Biochemist: Which surface of the Bacillales ribosomal subunit interface protein does this nanobody cover?

Target: MIRFEIHGDNLTITDAIRNYIEEKIGKLERYFNDVPNAVAHVKVKTYSNSATKIEVTIPLKNVTLRAEERNDDLYAGIDLINNKLERQVSKI

Starting nanobody: QVQLQESGGGLVQPGGSLRLSCAASGSDFSRYLMGWYRQAPGKQREQVATIRNERYIYYADSVKGRFTISRDNAKNTVYLQMNSLKPEDTAVYYCNAEDSFGRYAGQESWGQGTQVTVSS

Folding the sequences together gives this model.
Amino acid sequence: MIRFEIHGDNLTITDAIRNYIEEKIGKLERYFNDVPNAVAHVKVKTYSNSATKIEVTIPLKNVTLRAEERNDDLYAGIDLINNKLERQVSKI
Amino acid sequence: QVQLQESGGGLVQPGGSLRLSCAASGSDFSRYLMGWYRQAPGKQREQVATIRNERYIYYADSVKGRFTISRDNAKNTVYLQMNSLKPEDTAVYYCNAEDSFGRYAGQESWGQGTQVTVSS
Repeated sequence: MIRFEIHGDNLTITDAIRNYIEEKIGKLERYFNDVPNAVAHVKVKTYSNSATKIEVTIPLKNVTLRAEERNDDLYAGIDLINNKLERQVSKI
Repeated sequence: QVQLQESGGGLVQPGGSLRLSCAASGSDFSRYLMGWYRQAPGKQREQVATIRNERYIYYADSVKGRFTISRDNAKNTVYLQMNSLKPEDTAVYYCNAEDSFGRYAGQESWGQGTQVTVSS
């Protein structure tokens, strides 16, 4: 199971945001060859005059997956992060 | 700012069905993540279902296969079709709109709620 540590900077991490992140990124677990204690570190930040920035870091046994995305739409940003992470894990 | 008004609650027997509606007014409806939440007496409010678009729909495990969320952006309305209702579905159901855009991300608007009672 992937455990999630989700931190918001200048926004509240609502149930909807948390579930979206966990549903999307949690599916990457299927690529981890049953690594039972992976932790996804998620940082979400809003800017007063700019987009949302999302950073995800997942330390694994022999590699650390990491992606960043800046997007006007928070949920679109999470989707792009997941695509980036999926590409990384598929190369292992 | 968006204002939300729920309707469609009521008393229904176990195994019955209800359809909840939530009408939104004000801002750009299509950019909001829309959802239904519920709160039973003495319990914490819980997420029931959320919909962003056709490609992202979430259901709580307790309602999968029985409830269907949908939205009609032309009518600024979100729906919850509730089938095979059980006594444990008894709660006040709240509509929620969450902004996803820029500095407004995570800002929520809530309806006043509609009571659903499942009892024989």

Structural biologist: Two helices and nearby loops, with exposed Y20 and Y75 beside acidic D72, D73 and D79. Both chains are numbered sequentially, without antibody numbering. All structures and binding effects here are computed, not measured.

Biochemist: Take the binder mutations Y56W + E98M + G102Q. Y56 packs on target Y20, E98 hydrogen-bonds to target T14 and Y75, and G102 pairs backbones with target D72. Any predicted binding penalty?

Structural biologist: Yes, a large one, with no reliable binding geometry. Methionine cannot replace E98's hydrogen bonds, but any of the three could be responsible.

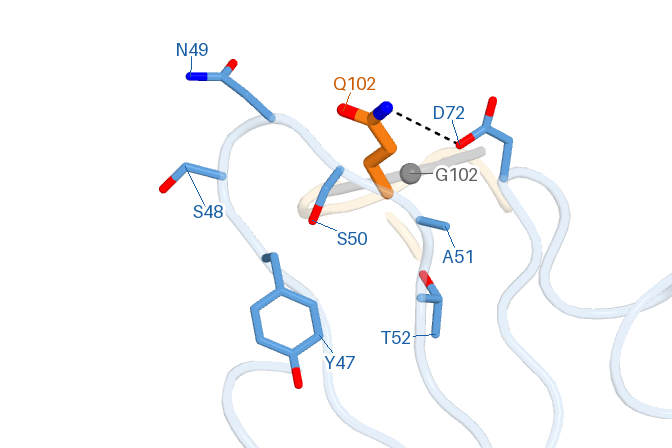
G102Q near target S50, T52 and D72, with the old side chain gray, the new one orange and target residues blue. Only one of the repeated predictions is pictured each time, with dashes for its possible hydrogen bonds; the discussion ignores those that don't recur across predictions.

Biochemist: F101, in CDR3, rests on target D72 and D73. Which way does predicted binding move with F101Y?

Structural biologist: It stays about flat. Tyrosine keeps only the D72 contact, while binder G102's backbone gains a hydrogen bond to target T52. The hydroxyl apparently adds little.

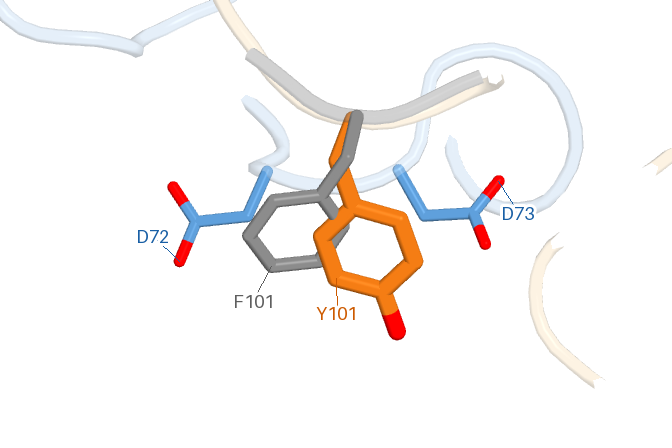
F101Y beside target D72 and D73.

Biochemist: In CDR3, R103 touches target S48, A105 touches target L74, and G106 grazes target T12, T14 and I17. Is R103I + A105P + G106T predicted to bind more strongly?

Structural biologist: No, far more weakly, without a convincing placement. Proline and two branched residues may restrict the loop's shape.

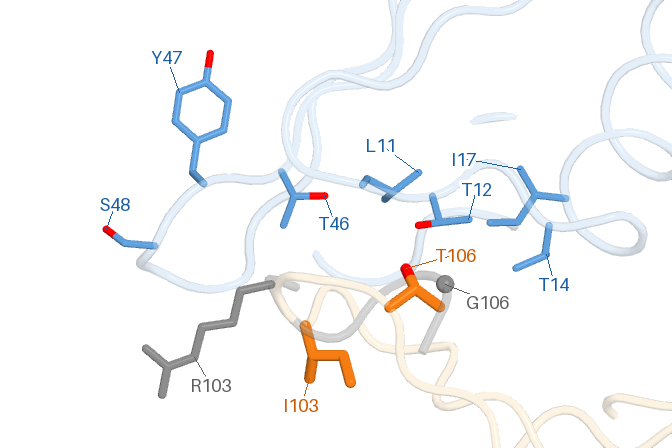
R103I and G106T near target T12, T14, I17 and S48.

Biochemist: L33, in CDR1, packs against target Y75. Is L33V neutral in the predictions?

Structural biologist: No, it's beneficial, and becomes the baseline, our best design so far. Valine retains Y75, binder E98 now packs there too, and G102 bonds to target T52, though F101 loses target D73. A shorter side chain may let its neighbors settle around the ring.

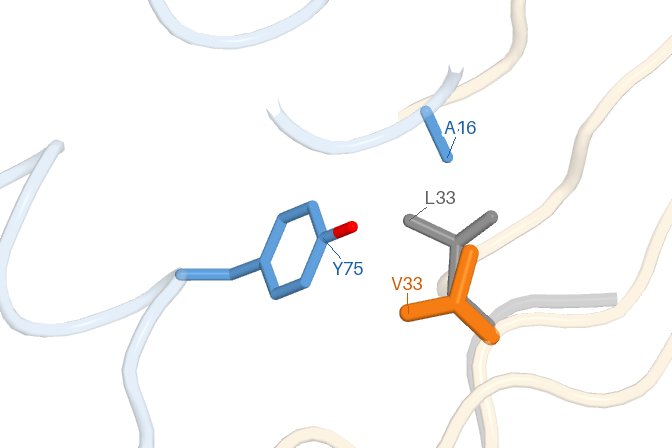
L33V beside target A16 and Y75.

Biochemist: In CDR2, R52 forms salt bridges with target D73 and D79 and touches Y75; Y56 meets target Y20. Give the direction of any predicted change for R52L + Y56F.

Structural biologist: Downward. Leucine keeps Y75, and phenylalanine contacts target N19 and Y20, but that probably fails to repay the lost salt bridges.

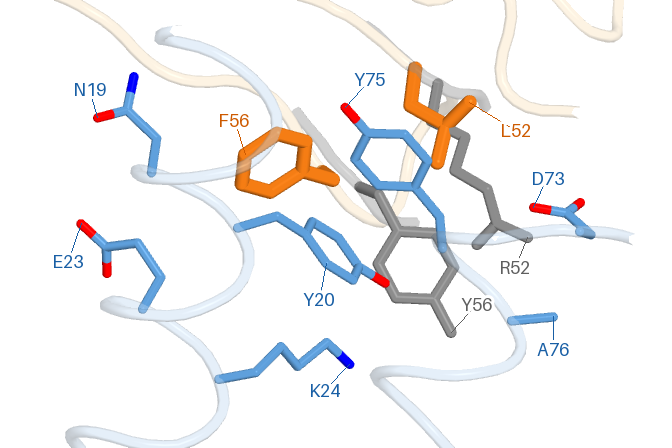
R52L and Y56F near target N19, Y20, D73 and Y75.

Biochemist: Does R52E + G106Q, replacing that same arginine and the lightly touching glycine, weaken or strengthen modelled binding?

Structural biologist: It weakens it greatly, leaving no dependable complex. Target D73 and D79 would plausibly repel glutamate, although the glutamine may contribute.

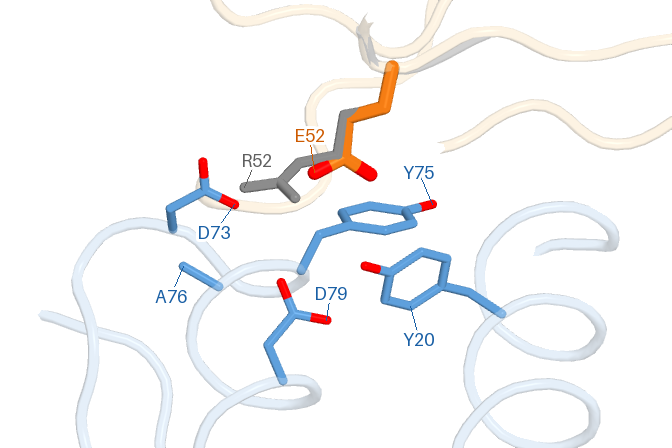
R52E, laid onto the earlier design's pose, near target D73, Y75 and D79.

Biochemist: Any predicted penalty from Y56L alone, at the target Y20 contact?

Structural biologist: Yes, a heavy one. Leucine still touches Y20, but binder R52 loses its bridge to target D79, and binder R55 approaches the similarly positive target K24. CDR2 seems to shift unfavorably.

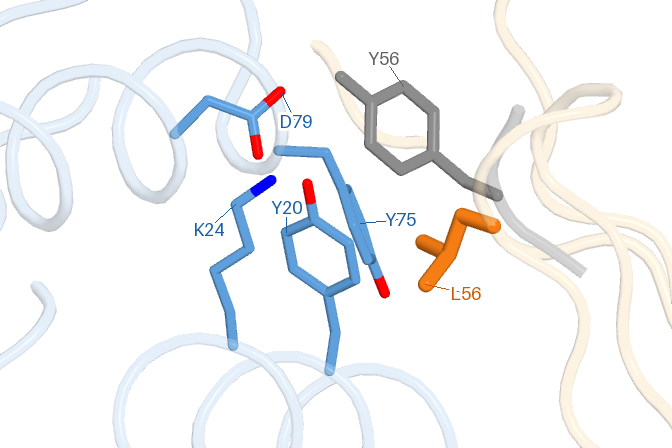
Y56L near target Y20, K24 and D79.

Biochemist: In the baseline, Y58 only brushes target N19 and E23, and F101 lies on target D72. Where does predicted binding go with Y58W + F101Q?

Structural biologist: Upward, and both are carried forward. Tryptophan packs on N19 and hydrogen-bonds to E23, while glutamine hydrogen-bonds to target D73. Each offers a donor to a carboxylate, so either could explain the gain.

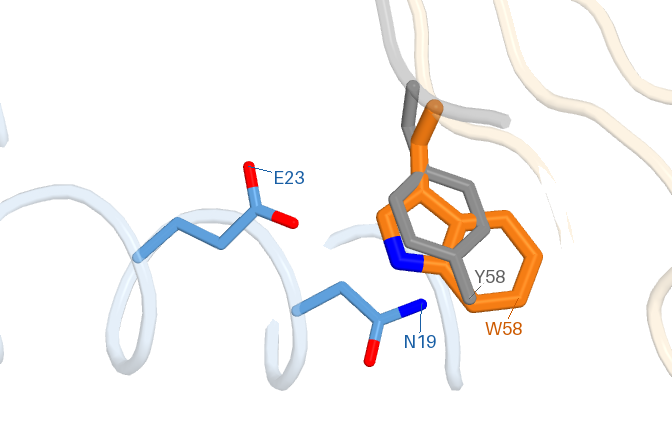
Y58W beside target N19 and E23.

Biochemist: R52 bridges target D73 and D79 and contacts Y20 and Y75; Y56 touches target Y20, and E108 target T14. Is R52F + Y56M + E108Q a stronger binder computationally?

Structural biologist: Yes, making it the new baseline. Phenylalanine packs on target A16, Y20 and Y75, methionine spans Y20 and E23, and glutamine retains T14. Binder R55 pairs with the two aspartates in this design, which may make the swap affordable. No single mutation can take the credit.

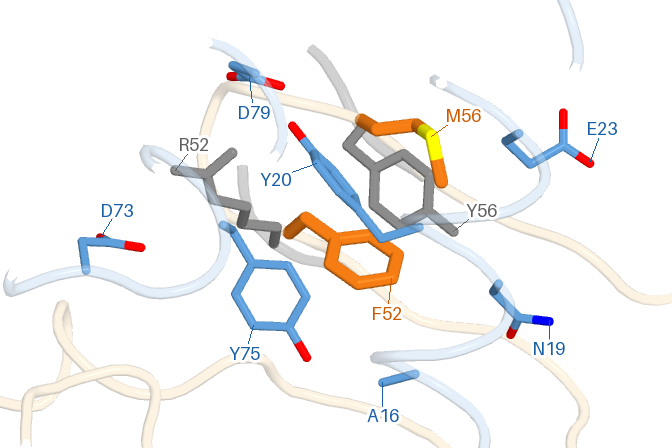
R52F and Y56M near target A16, Y20, E23 and Y75.

Biochemist: Now F52 has those three contacts, S100 pairs backbones with target L74, and G102's backbone bonds to target T52 and D72. Is F52I + S100N + G102A predicted to be neutral?

Structural biologist: No, it's very detrimental. Isoleucine loses target A16. Asparagine bonds to target D73 but loses the L74 pairing, and binder Q101 leaves D73. Alanine trades glycine's bonds for one to target T46, suggesting a displaced CDR3.

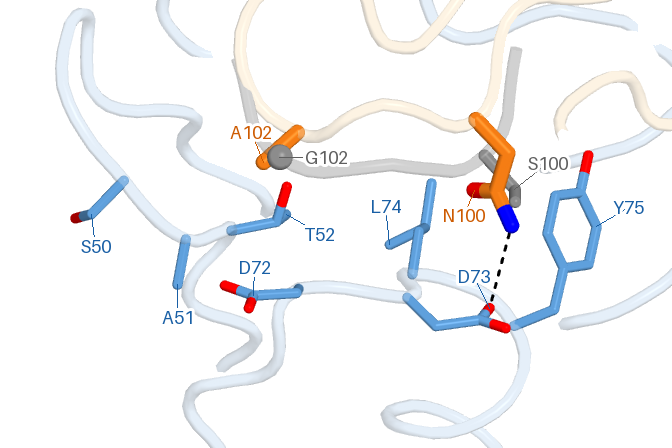
G102A and S100N near target T52, D72, D73 and L74.

Biochemist: G106 still skims target T12, T14 and I17. What direction, if any, is predicted for G106A?

Structural biologist: Essentially no change, so glycine stays. The methyl group reaches target L11, apparently fitting without adding much.

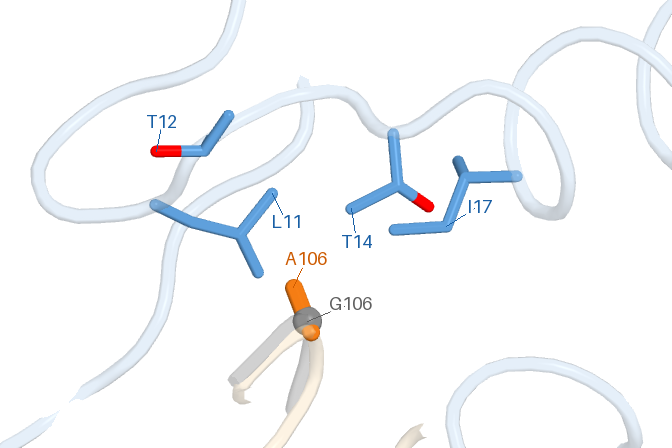
G106A near target L11, T12, T14 and I17.

Biochemist: Besides its salt bridges, R55 packs on target Y20, Y75 and A76. Does R55Q + G106S, also changing that glycine, weaken or strengthen predicted binding?

Structural biologist: It weakens it sharply. Glutamine merely grazes target K24, serine makes only faint contacts, and binder F52 loses target A16 and Y20. I suspect the missing charge, though this pair doesn't isolate it.

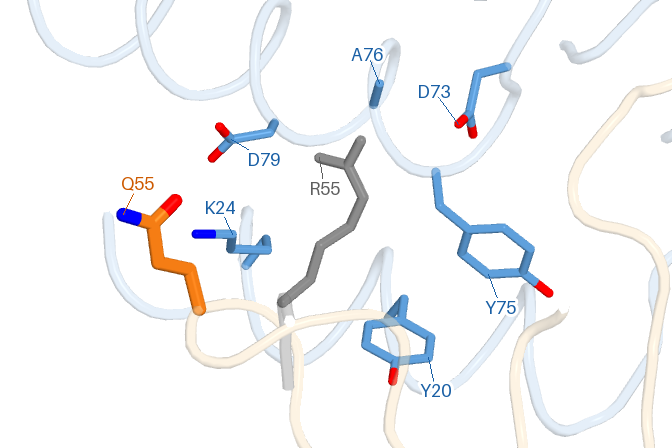
R55Q near target Y20, K24, D73 and D79.

Biochemist: F52 contacts target A16, Y20 and Y75, S100 target L74 and Y75, and Q108 target T14. Any predicted penalty from F52W + S100N + Q108T?

Structural biologist: Yes, a penalty. Tryptophan adds target N19, but threonine hardly reaches T14. Asparagine again bonds to target D73 while binder Q101 lets go, so the two may compete.

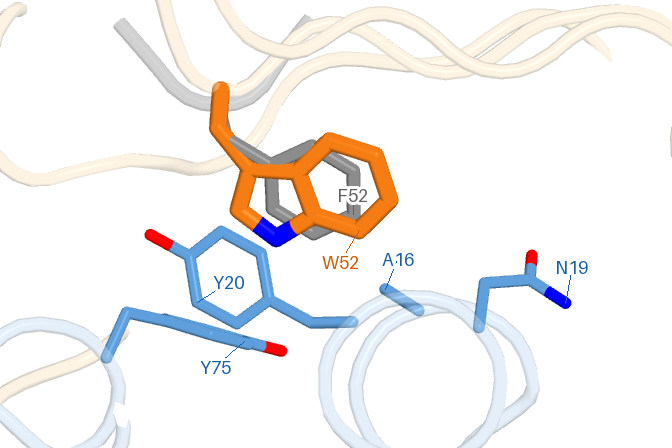
F52W near target A16, N19, Y20 and Y75.

Biochemist: G102 bonds to target T52 and D72, and A105 touches target L74. Which way does modelled binding move with G102L + A105V?

Structural biologist: Steeply downward, with no trustworthy arrangement. Both add bulk where CDR3 runs close to the target, so crowding is plausible.

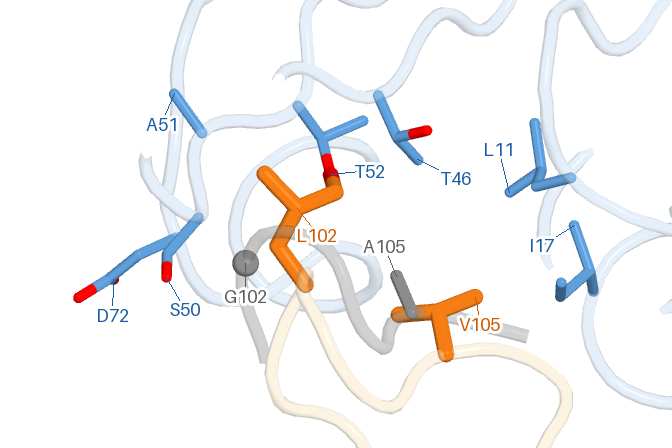
G102L and A105V near target L11, I17, T52 and D72.

Biochemist: Is F52L alone, replacing the ring against target A16, Y20 and Y75, predicted to bind more strongly?

Structural biologist: No, much more weakly. Leucine retains only Y75, and binder M56 leaves target E23 for Y75. Hydrophobicity alone seems insufficient without the ring's breadth.

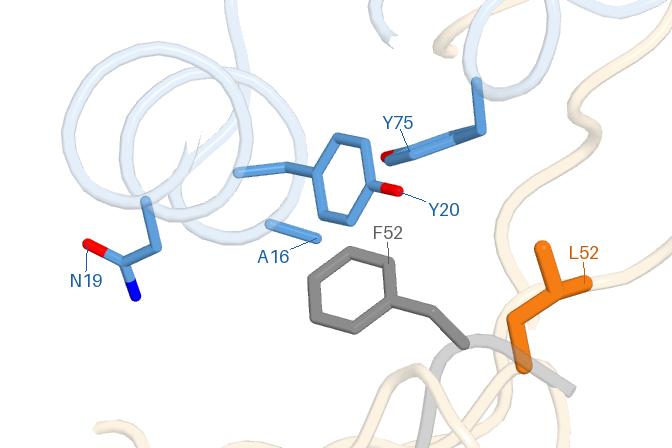
F52L near target A16, Y20 and Y75.

Biochemist: Is F52L + R55K, replacing that ring and the arginine bridging target D73 and D79, neutral in the predictions?

Structural biologist: No, it's strongly detrimental. Leucine scarcely meets target Y75, and lysine finds no lasting partner despite its charge. F52L is already costly alone, so lysine's share is unclear.

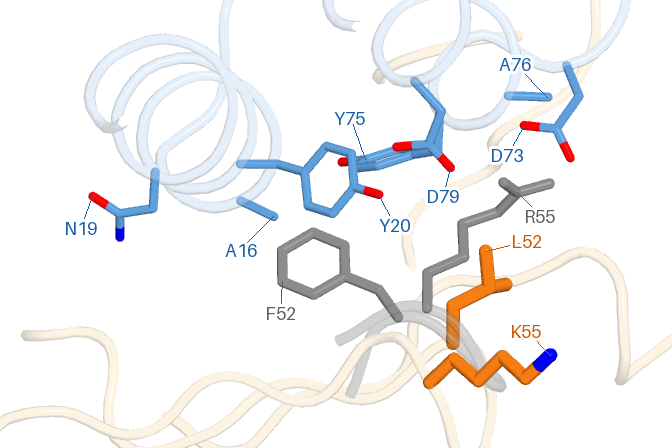
F52L and R55K near target Y20, D73, Y75 and D79.

Biochemist: Give the predicted direction for R55L alone, at that contact with the target's aspartates and tyrosines.

Structural biologist: Far downward. Leucine makes no persistent contact, and binder F52 loses target A16 and Y20. Arginine probably both pairs with the acids and holds CDR2 in place.

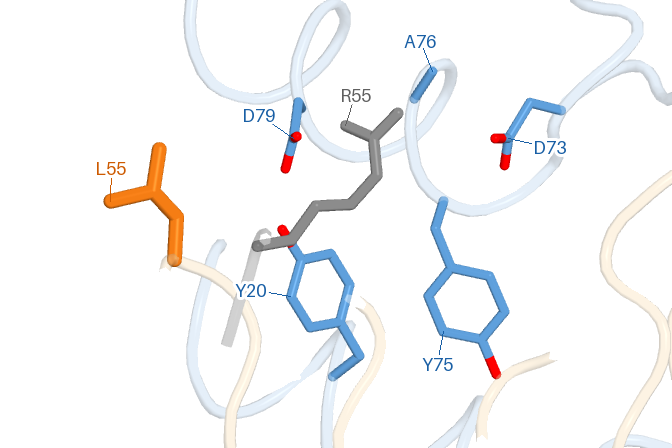
R55L near target Y20, D73, Y75 and D79.

Biochemist: Does G102Q alone, at the backbone contact with target T52 and D72, weaken or strengthen predicted binding?

Structural biologist: It weakens it. The D72 pairing survives, but the T52 bond goes, as do binder Q101's bond to target D73 and A105's contact with target L74. A side chain here likely distorts the loop.

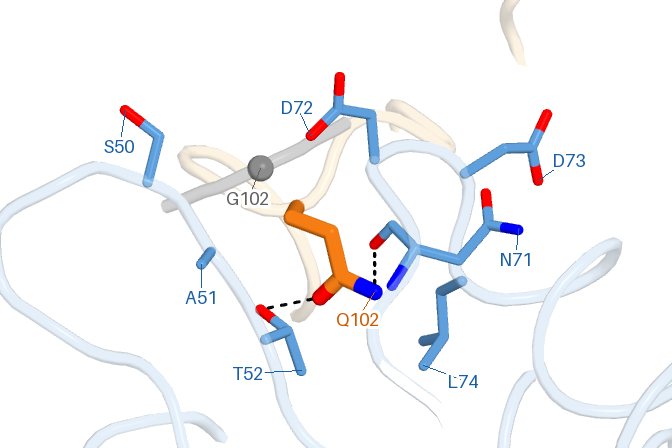
G102Q near target T52, D72, D73 and L74.

Biochemist: Which design is best overall?

Structural biologist: The candidate carrying L33V + R52F + Y56M + Y58W + F101Q + E108Q. It is predicted to bind far better than the start, with a confidently modelled interface.

Final nanobody: QVQLQESGGGLVQPGGSLRLSCAASGSDFSRYVMGWYRQAPGKQREQVATIFNERMIWYADSVKGRFTISRDNAKNTVYLQMNSLKPEDTAVYYCNAEDSQGRYAGQQSWGQGTQVTVSS

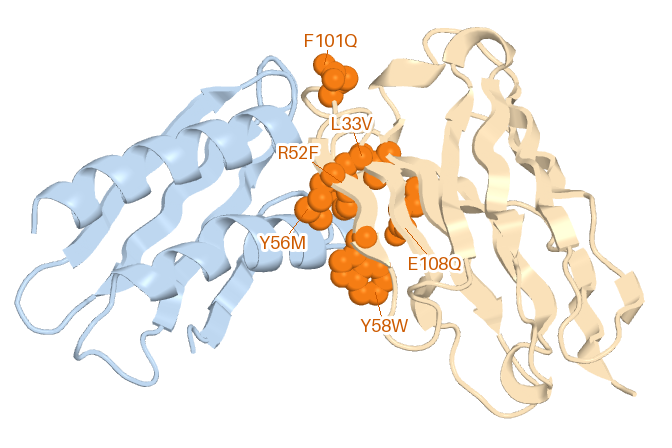
The final complex, with the target pale blue, the binder pale orange and side chains differing from the start as orange spheres.

Biochemist: So what does this target want from a binder?

Structural biologist: The predictions favor packing around target Y20 and Y75, with a compact valine at binder position 33 and phenylalanine at 52, plus arginine at 55 for target D73 and D79. Single mutations support those three and glycine at 102, whose backbone bonds to target T52 and D72.

Binder M56, W58, Q101 and Q108 are favored only in combination, with the tryptophan and Q101 offering hydrogen-bond donors to target E23 and D73. Binder E98 and S100 supply hydrogen bonds to target T14, Y75 and L74, though neither is tested alone.

The predictions argue against leucine at 52, 55 or 56 and side chains at 102. Less certainly, they disfavor negative charge facing the aspartates, asparagine at 100, and anything larger than alanine at 105 or 106.